Target, a small CPxCG-related zinc finger protein from Halobacteria: MGKDKEPNEGTLPCMVCGTFQSYLNTAHMGTHDPEQPQSVPEYRDWVAEHSKLERTNPAIDSNQLLKPQLWRENEHLFEGWRSWR

Starting binder, a nanobody (VHH) of 124 residues: QVQLQESGGGLVQAGDSLRLSCAASGRTDSISAMGWFRQAPGKEREFVAGIRWRSGSTHYADFVKGRFTISRDNVKNTVYLQMNSLKPEDTAVYYCAAAVRWSRRLGPEYFDYWGQGTQVTVSS

Predicted structure:
């Protein structure tokens, strides 16, 4: 198991597994259990379903979900994400 | 708890179309996906089509791709299966199902709630 990054300005959480990453990509998604999201499109679907936001919401359907700075600007939309797992 | 009510089955001729409906009620805010399965006599229940609730992403078994279309009415909490160019091999009981947990795959083991089924019979 690789070492998870610590929370800071340079990371964001993968809301599926709870680990912090420099950015989220398909390579990271491939480390999930088989029934969890395995790609960025599946991750966006997963987040929409759990946040109850429309899949087309810009916070989900753009790089805002995948990069630390943009996620921090929108993290209030995902309040409670730790309980989704 | 989620309740599912199917309608639209019947007896048709090969080449005809049918539209199945499934209305969801109860704790519908918990639904992650809905889908259609079918079971012919002596066969295992098999996936036909599914739709993810928030994303609207659709999924089809290879054998129905191009002939059947799944869709959703967000206001009515209802899913539809439009079945075109029906063949005798499509004869089965069709079940509506709902999942309340997200899963990457949409096999029957991932669905938590089931309708009673509606018979579709396609005569040659």
């Amino acid at each position: 198991m690789g070492k998870d990054k610590e929370p800071n300005e340079g990371t964001l959480p993968c809301m599926v597994c709870g680990t912090f990453q420099s950015y989220l990509n398909t390579a990271h998604m491939g480390t999930h259990d088989p029934e969890q999201p395995q790609s960025v499109p599946e991750y966006r679907d997963w987040v929409a379903e759990h946040s109850k936001l429309e899949r087309t919401n810009p916070a989900i359907d753009s790089n805002q979900l995948l990069k630390p700075q943009l996620w921090r600007e929108n993290e209030h939309l995902f309040e409670g994400w730790r309980s989704w797992r | 708890q989620v309740q599912l009510q199917e309608s639209g089955g019947g007896l048709v001729q090969a080449g005809d179309s049918l539209r199945l409906s499934c209305a969801a009620s109860g704790r519908t805010d918990s639904i992650s996906a809905m889908g259609w399965f079918r079971q012919a006599p002596g066969k295992e229940r098999e996936f036909v089509a599914g739709i993810r609730w928030r994303s609207g992403s659709t999924h089809y078994a290879d054998f129905v791709k191009g002939r059947f279309t799944i869709s959703r009415d967000n206001v009515k909490n209802t899913v539809y299966l439009q079945m075109n160019s029906l063949k005798p091999e499509d004869t089965a009981v069709y079940y509506c199902a709902a999942a309340v947990r997200w899963s990457r795959r949409l096999g029957p083991e991932y669905f938590d709630y089931w309708g009673q089924g509606t018979q579709v019979t396609v005569s040659s």

The site on the target was acidic, with Glu42, Asp45, Trp46, Ala48, Glu49 and His50 in helices, flanked by loop residues Pro34 to Gln38 and Lys52 to Arg55. The starting binder's CDR2 lay against target Glu49, while its CDR3 reached across to Glu35 and Glu42.

Every structure and binding outcome here came from computation, not measurement. Numbering is sequential along each chain, not by an antibody scheme, and all replacements were in the binder.

## Round 1

When introduced into the starting binder, Ser32→His, Arg54→Asn and Tyr110→Phe greatly improved predicted binding. In CDR1, Ser32 had only grazed target Glu49, whereas histidine lay against it and formed a hydrogen bond. In CDR2, Arg54 had held a positive charge near target Lys52. Asparagine removed that charge and added hydrogen bonds to Glu49, though it lost contact with Ala48. In CDR3, Phe110 still rested on target Glu35, without tyrosine's hydrogen bond.

Better pairing with Glu49 and less repulsion plausibly explained the gain, but no replacement was tested alone. All three were carried forward as the running best.

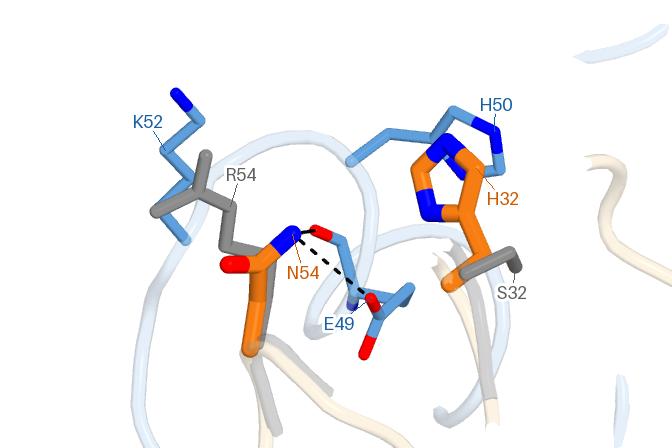
Arg54→Asn and Ser32→His near target Glu49, His50 and Lys52, with the old binder laid onto the new pose (old side chains gray, new ones orange, target residues blue). The close-ups each come from a single predicted structure, whose polar contacts are dashed; the text counts only contacts that most of the models share.

## Round 2

The Trp53→Lys variant was predicted to bind more tightly than the running best. Both side chains at this CDR2 position only brushed target Glu49, so direct contacts did not explain the gain. Elsewhere, binder Trp102 gained a hydrogen bond to target Asp45, and binder Ser55 traded one to Glu49 for close packing. A positive charge may simply have suited the acidic surroundings. Lys53 was kept.

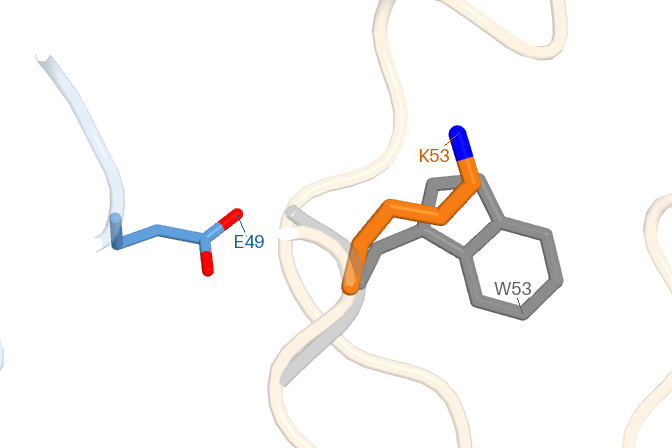
Trp53→Lys beside target Glu49.

## Round 3

With Ile31→Asn, His32→Arg and Phe110→Asn introduced, binding was expected to weaken. Position 31 in CDR1 remained marginal. Arg32 lay against target Glu49 and His50 but lacked histidine's hydrogen bond, and Asn110 scarcely reached target Glu35, where the phenyl ring had rested. Either loss could have mattered, and the variant was dropped.

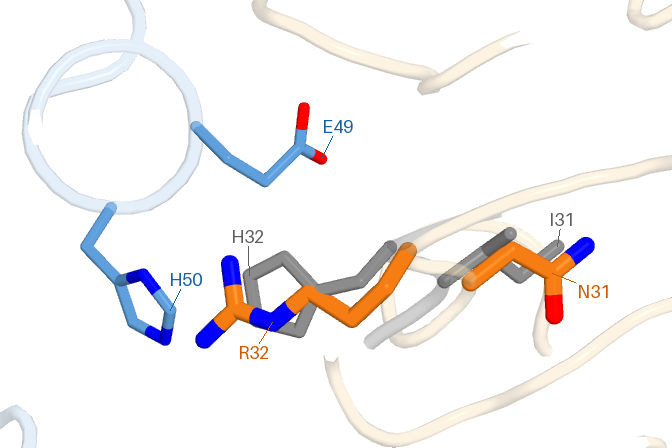
His32→Arg and Ile31→Asn near target Glu49 and His50.

## Round 4

Relative to the running best, His32→Arg, Lys53→Asp and Arg104→Pro greatly weakened the predicted association. Arg104 in CDR3 had formed a salt bridge with target Glu42 and hydrogen bonds to the backbone of Pro34 and Glu35. Proline, with neither a charge nor a backbone NH, lost all of these. Arg32 made little contact with target Glu49, and Asp53, despite a backbone hydrogen bond, brought a like charge close to it. The damage could not be apportioned.

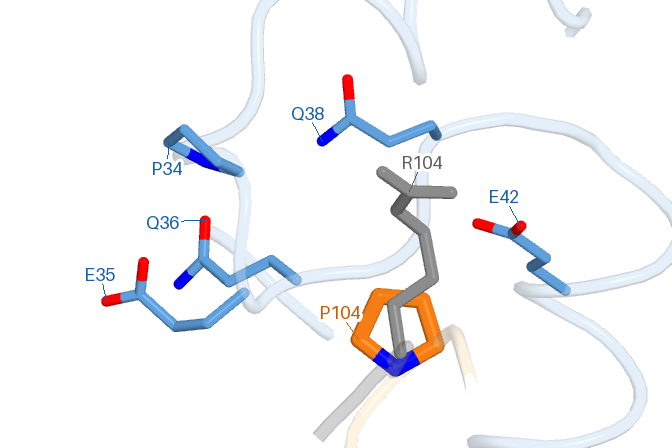
Arg104→Pro among target Pro34, Glu35, Gln36, Gln38 and Glu42.

## Round 5

Introducing Arg52→Lys, Ser55→Arg and Phe110→Gly severely impaired predicted binding. No reliable complex emerged, so only the former contacts offered clues. In CDR2, binder Arg52 had formed a salt bridge with target Asp45. Binder Ser55 had hydrogen-bonded to Asp45, nestled against Ala48, Glu49 and Arg55, and bonded through its backbone to the last two. An arginine there may have been crowded, and repelled by the target's Arg55, while Gly110 left no side chain to cover Glu35.

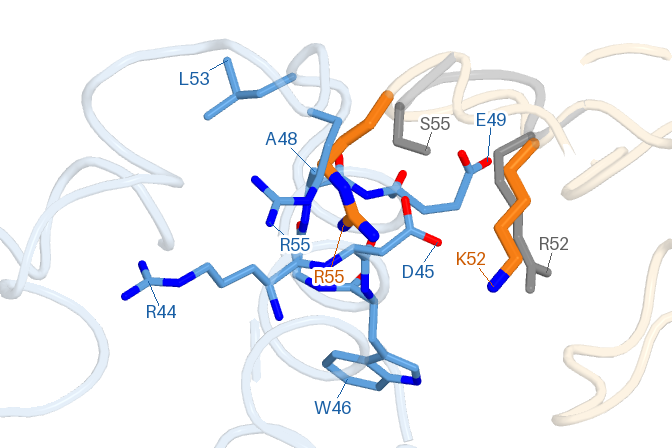
Ser55→Arg and Arg52→Lys laid onto the earlier pose, near target Asp45, Ala48, Glu49 and Arg55.

## Round 6

The variant with Arg52→Lys, Ser55→Met and Trp102→Met was expected to bind far less tightly than the running best, and its placement was uncertain. Trp102 in CDR3 had spanned target Gln36, Pro37, Trp46, Glu49 and His50 while hydrogen-bonding to Asp45. Methionine is hydrophobic but has no broad ring or indole NH. With positions 52 and 55 also changed, three partners of Asp45 were altered at once.

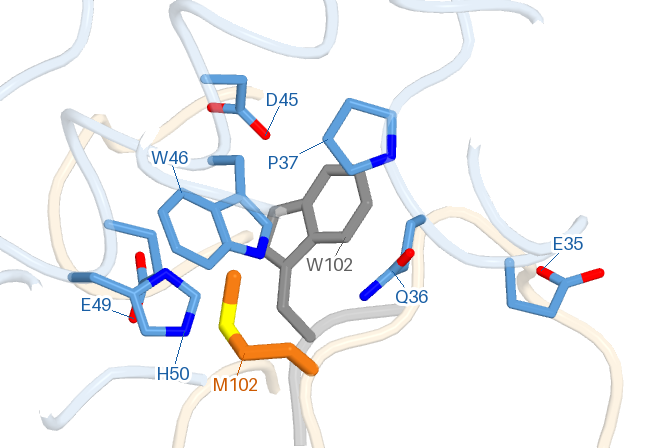
Trp102→Met laid onto the earlier pose, near target Pro37, Asp45, Trp46, Glu49 and His50.

## Round 7

Once Ile31→Val, Ser55→Asn and Phe110→Tyr were introduced, computed binding fell sharply and no dependable arrangement was found. Ile31 had hardly met the target, and tyrosine had been accommodated at 110 in the starting binder. Suspicion therefore fell on Asn55, which was polar like serine but perhaps too large for its place.

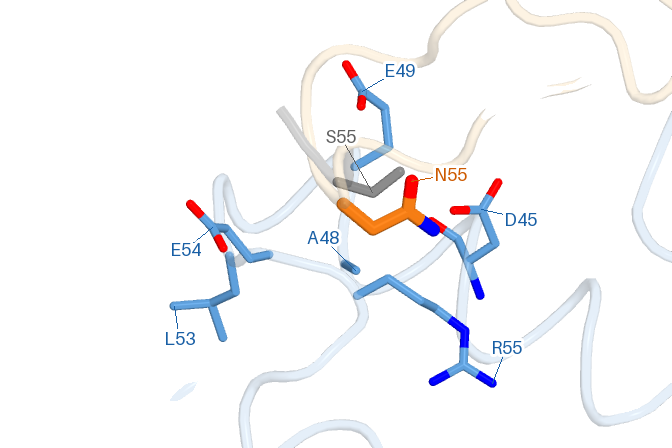
Ser55→Asn laid onto the earlier pose, near target Asp45, Ala48, Glu49 and Arg55.

## Round 8

Against the running best, His32→Gln, Ser55→Tyr and Trp102→Met weakened the modelled association drastically, leaving the binder's position unresolved. All three original residues had touched target Glu49. Glutamine can donate a hydrogen bond but lacks histidine's ring, tyrosine carries its hydroxyl much farther out than serine, and methionine offers less surface than tryptophan. Any of these could have contributed.

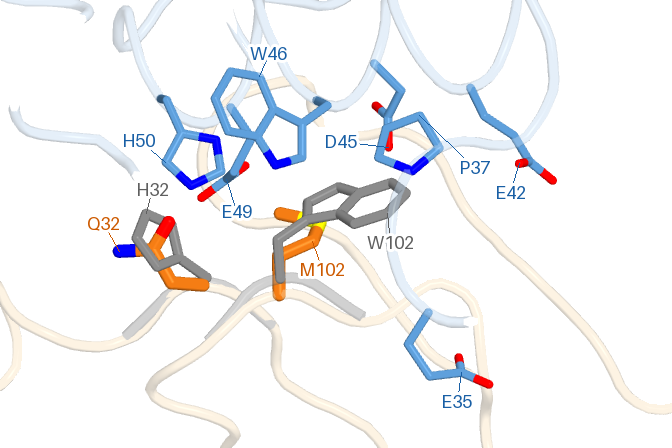
Trp102→Met and His32→Gln laid onto the earlier pose, near target Pro37, Trp46, Glu49 and His50.

## Round 9

When introduced into this binder, Gly107→Ser had essentially no effect on predicted binding. Neither residue at this CDR3 position made lasting contact with the target, and the loop apparently tolerated a small side chain. The running best retained glycine.

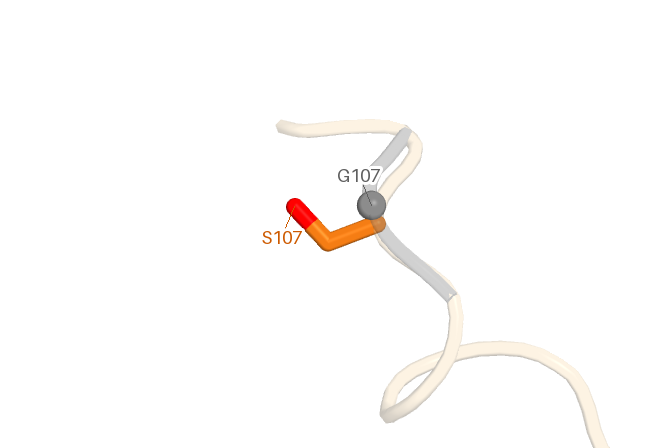
Gly107→Ser, with no target residue close enough to be drawn.

## Round 10

The Arg104→Gln variant was predicted to bind far less tightly than the running best. Glutamine kept the backbone hydrogen bond with target Glu35 and still touched Glu35 and Glu42. It lost the Glu42 salt bridge, the bond to Pro34 and the contact with Gln38. Binder Trp102 also lost its hold on target Gln36, Pro37 and Asp45, though it gained a bond to the Glu35 backbone.

This lone replacement showed that a long, neutral, polar side chain was not enough. Arginine's charge and reach probably anchored the neighbouring part of CDR3 as well.

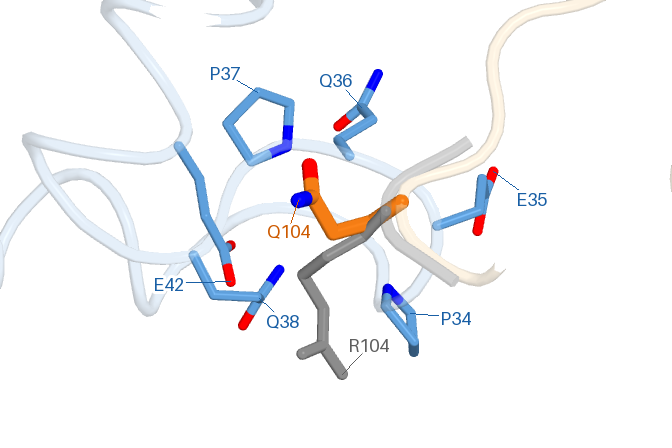
Arg104→Gln near target Pro34, Glu35, Gln38 and Glu42.

## Round 11

With Ser55→Trp, Ser57→Arg and Ser103→His in place, binding was expected to weaken greatly. Trp55 lay against target Ala48 and Leu53 to Arg55 but made none of serine's hydrogen bonds. In CDR2, Arg57 turned a hydrogen bond with target Asp45 into a salt bridge, yet came near the like-charged target Arg55. In CDR3, His103 lost serine's bond to target Glu35.

Binder Arg52 and Trp102 also lost their links to Asp45, and framework Arg72 lost its salt bridge with target Glu54. The new contacts apparently could not repay the disrupted network.

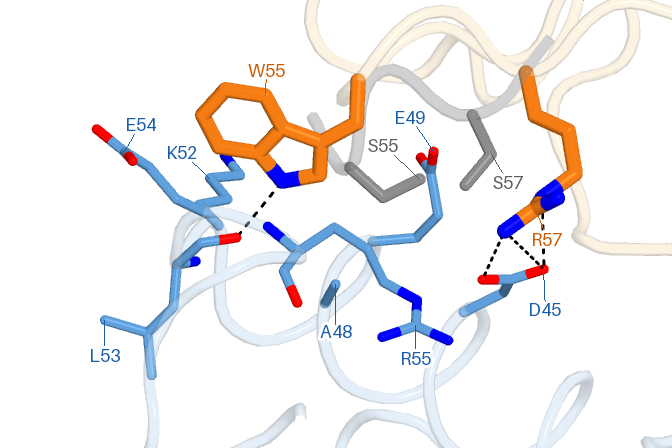
Ser55→Trp and Ser57→Arg near target Asp45, Ala48, Leu53, Glu54 and Arg55.

## Round 12

Relative to the running best, Asn54→Ile greatly weakened the predicted association. Isoleucine still lay against target Glu49 and Lys52 and kept its own backbone hydrogen bond, but could not replace the amide's bonds to the side chain and backbone of Glu49. Binder His32 lost its bond to Glu49 too, and Ser55 packed less closely. The position seemed to need precise hydrogen bonding, beyond mere filling of space.

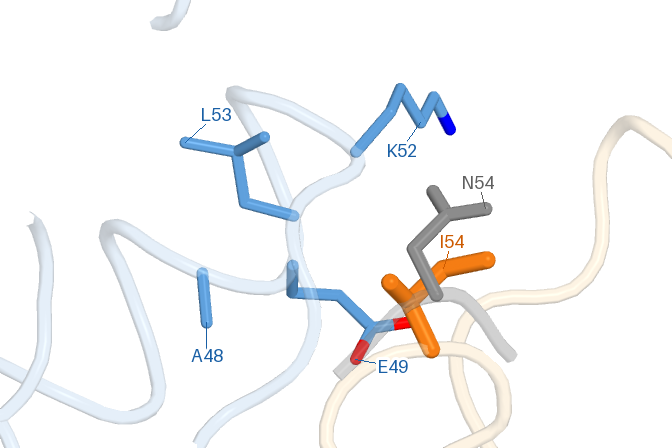
Asn54→Ile near target Ala48, Glu49, Lys52 and Leu53.

## Round 13

Together, Ser55→Lys, Arg105→Asn and Phe110→Met severely impaired predicted binding, and no trustworthy complex resulted. Arg105 in CDR3 had formed a salt bridge with target Glu35, which neutral asparagine could not supply. The ring at 110 had rested on that same glutamate. Both ends of the interface were probably disturbed, since Lys55 also displaced the compact serine in CDR2.

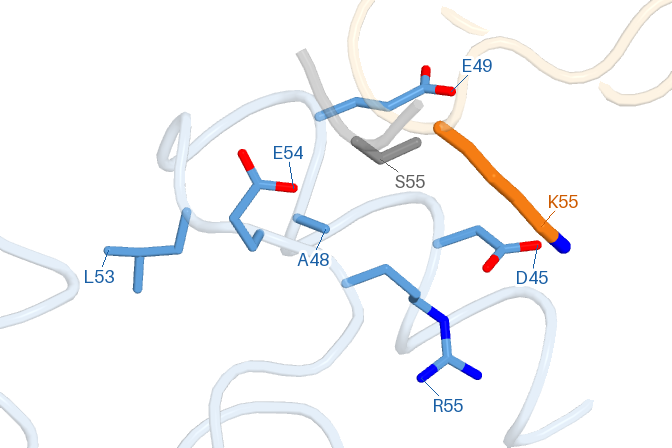
Ser55→Lys near target Asp45, Ala48, Glu49 and Arg55.

## Round 14

The Ser55→Gly, Ser103→Pro and Arg104→Asn variant was expected to bind far less tightly than the running best, with no well-defined placement. Glycine could cause no crowding, but lacked a hydroxyl for target Asp45. Pro103 removed the hydroxyl facing target Glu35 and may have constrained the loop, while Asn104 had no charge for Glu42. The CDR3 changes alone might have accounted for the result.

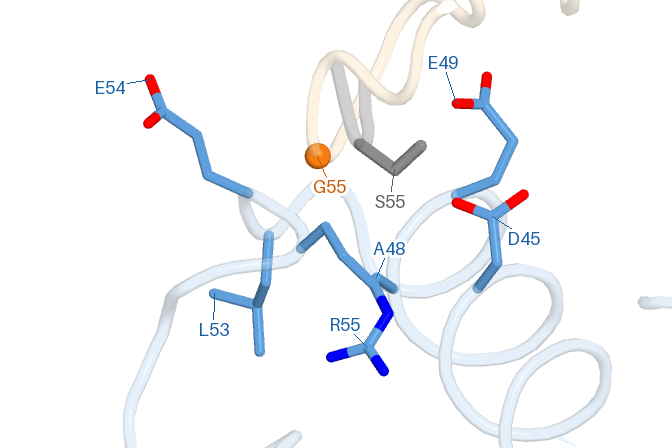
Ser55→Gly laid onto the earlier pose, near target Asp45, Ala48, Glu49 and Arg55.

## Round 15

When Arg52→Asn, Ser55→Tyr and Arg104→Val were introduced, computed binding dropped steeply and the complex could not be modelled reliably. The two arginines had formed salt bridges with target Asp45 and Glu42, respectively. Their short, neutral successors could form neither, and Tyr55 added bulk where serine had fitted closely.

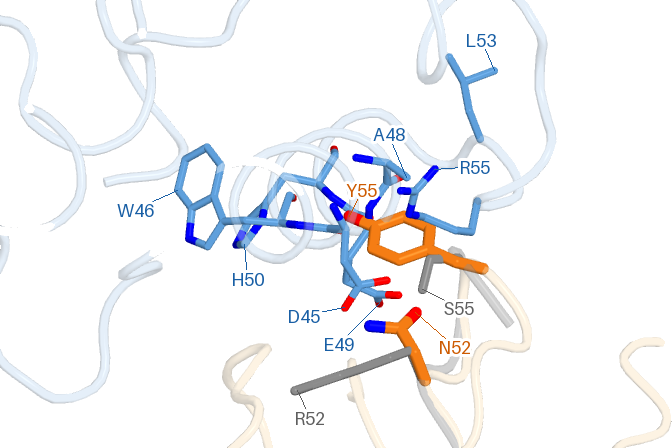
Ser55→Tyr and Arg52→Asn laid onto the earlier pose, near target Asp45, Ala48, Glu49 and Arg55.

## Round 16

Compared with the running best, Asn54→Lys, Ser57→Gln and Trp102→Arg greatly weakened the predicted association, leaving its geometry in doubt. Lys54 gave up the amide that bonded to target Glu49 and presumably restored a positive charge near target Lys52. Gln57 lengthened a partner of target Asp45, and Arg102 removed the ring lying against Pro37 and Trp46. Added positive charge was evidently no general remedy, even at an acidic site.

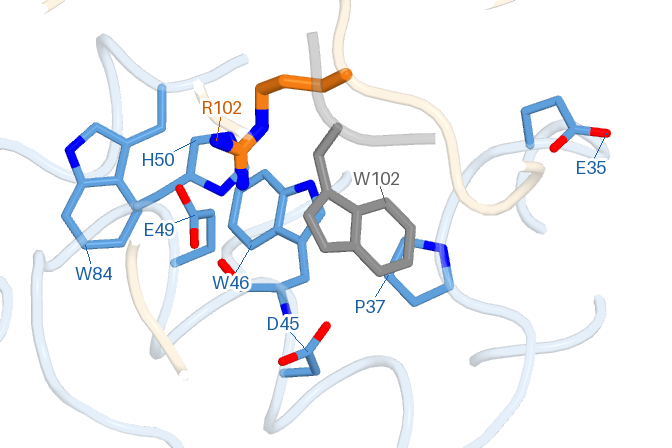
Trp102→Arg laid onto the earlier pose, near target Pro37, Asp45, Trp46, Glu49 and His50.

## Round 17

In this binder, Ser55→Lys, Ser103→Lys and Arg104→Lys severely impaired predicted binding, and no credible arrangement emerged. Two short hydroxyl side chains, partners of target Asp45 and Glu35, became long and flexible. Lys104 kept the charge but lacked arginine's flat guanidinium group with its several hydrogen-bond donors. Whether lysine alone could have served there remained untested.

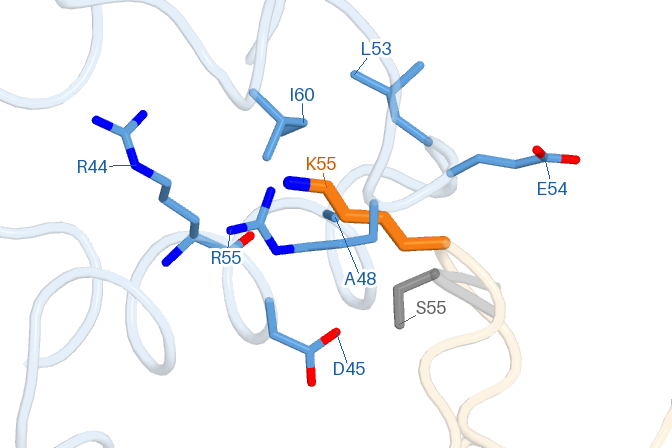
Ser55→Lys laid onto the earlier pose, near target Asp45, Ala48, Glu54 and Arg55.

## Round 18

The variant with Ser103→Thr, Gly107→Ser and Pro108→Ala was predicted to bind more tightly than the running best. Threonine lay against target Glu35, where serine had made a hydrogen bond, and binder Trp102 gained contact with target Glu42. Positions 107 and 108 in CDR3 had no persistent target contact before or after.

Gly107→Ser alone had made little difference, which pointed toward threonine's extra methyl group, a change in loop shape from Ala108, or the combination. All three were carried forward.

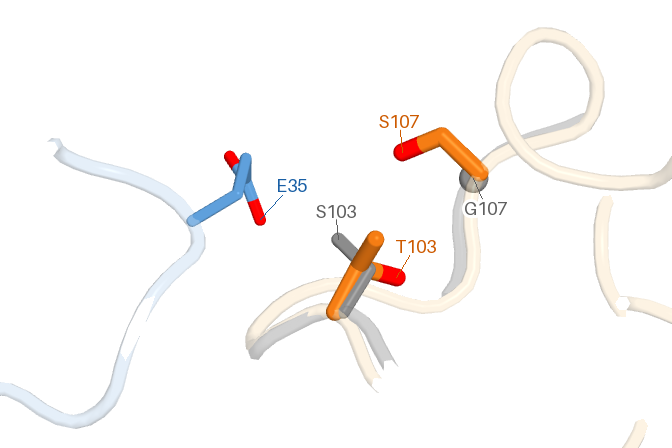
Ser103→Thr and Gly107→Ser, shown with target Glu35.

## Round 19

With Ser55→Tyr, Thr103→Asn and Arg104→Asn introduced, binding was expected to weaken greatly relative to the new running best, and the binder could not be placed with confidence. Asn103 replaced the branched side chain against target Glu35, Asn104 could not form the Glu42 salt bridge, and Tyr55 again probably disturbed the close fit of CDR2. None was retained.

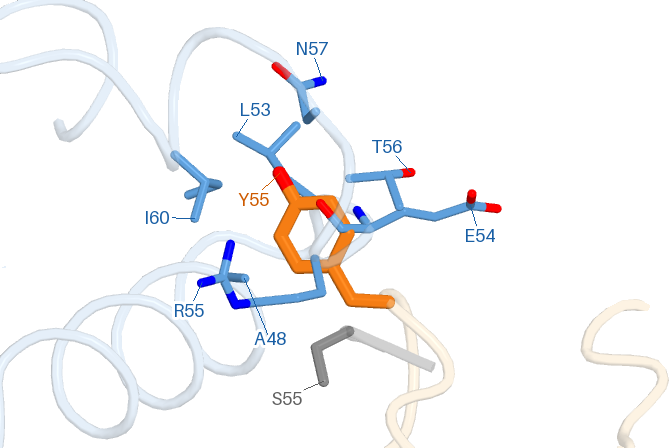
Ser55→Tyr laid onto the earlier pose, near target Ala48, Leu53, Glu54 and Arg55.

## The resulting binder

The best design overall came from round 18: QVQLQESGGGLVQAGDSLRLSCAASGRTDSIHAMGWFRQAPGKEREFVAGIRKNSGSTHYADFVKGRFTISRDNVKNTVYLQMNSLKPEDTAVYYCAAAVRWTRRLSAEFFDYWGQGTQVTVSS

It carried Ser32→His, Trp53→Lys, Arg54→Asn, Ser103→Thr, Gly107→Ser, Pro108→Ala and Tyr110→Phe. Its interface was modelled with confidence, and its predicted binding was far better than the starting binder's.

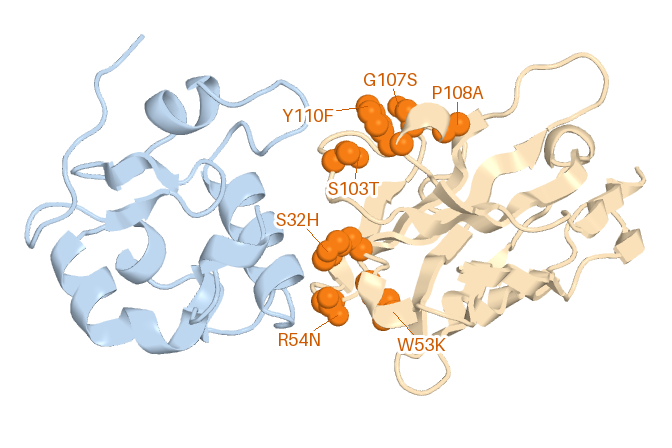
The whole final complex, with the target pale blue, the binder pale orange and side chains that differ from the start as orange spheres.

## What this target wanted

The predictions favored a specific partner for each acidic group. Target Glu49 was best met by binder His32 and Asn54, Asp45 by Arg52, Ser55 and Ser57, Glu42 by Arg104, Glu35 by Arg105, and Glu54 by framework Arg72. The binder's broad Trp102 ring covered the surface around target Pro37, Trp46 and His50, while a small Thr103 and an aromatic Phe110 rested on Glu35. Lysine was preferred to tryptophan at binder position 53.

The clearest things to avoid, each tested alone, were exchanging Arg104 for a neutral side chain and Asn54 for a hydrophobic one. Every variant that replaced Ser55 or Trp102 also fared far worse, though always alongside other changes. The predictions further suggested keeping negative charge away from target Glu49, and positive charge away from target Lys52 and Arg55.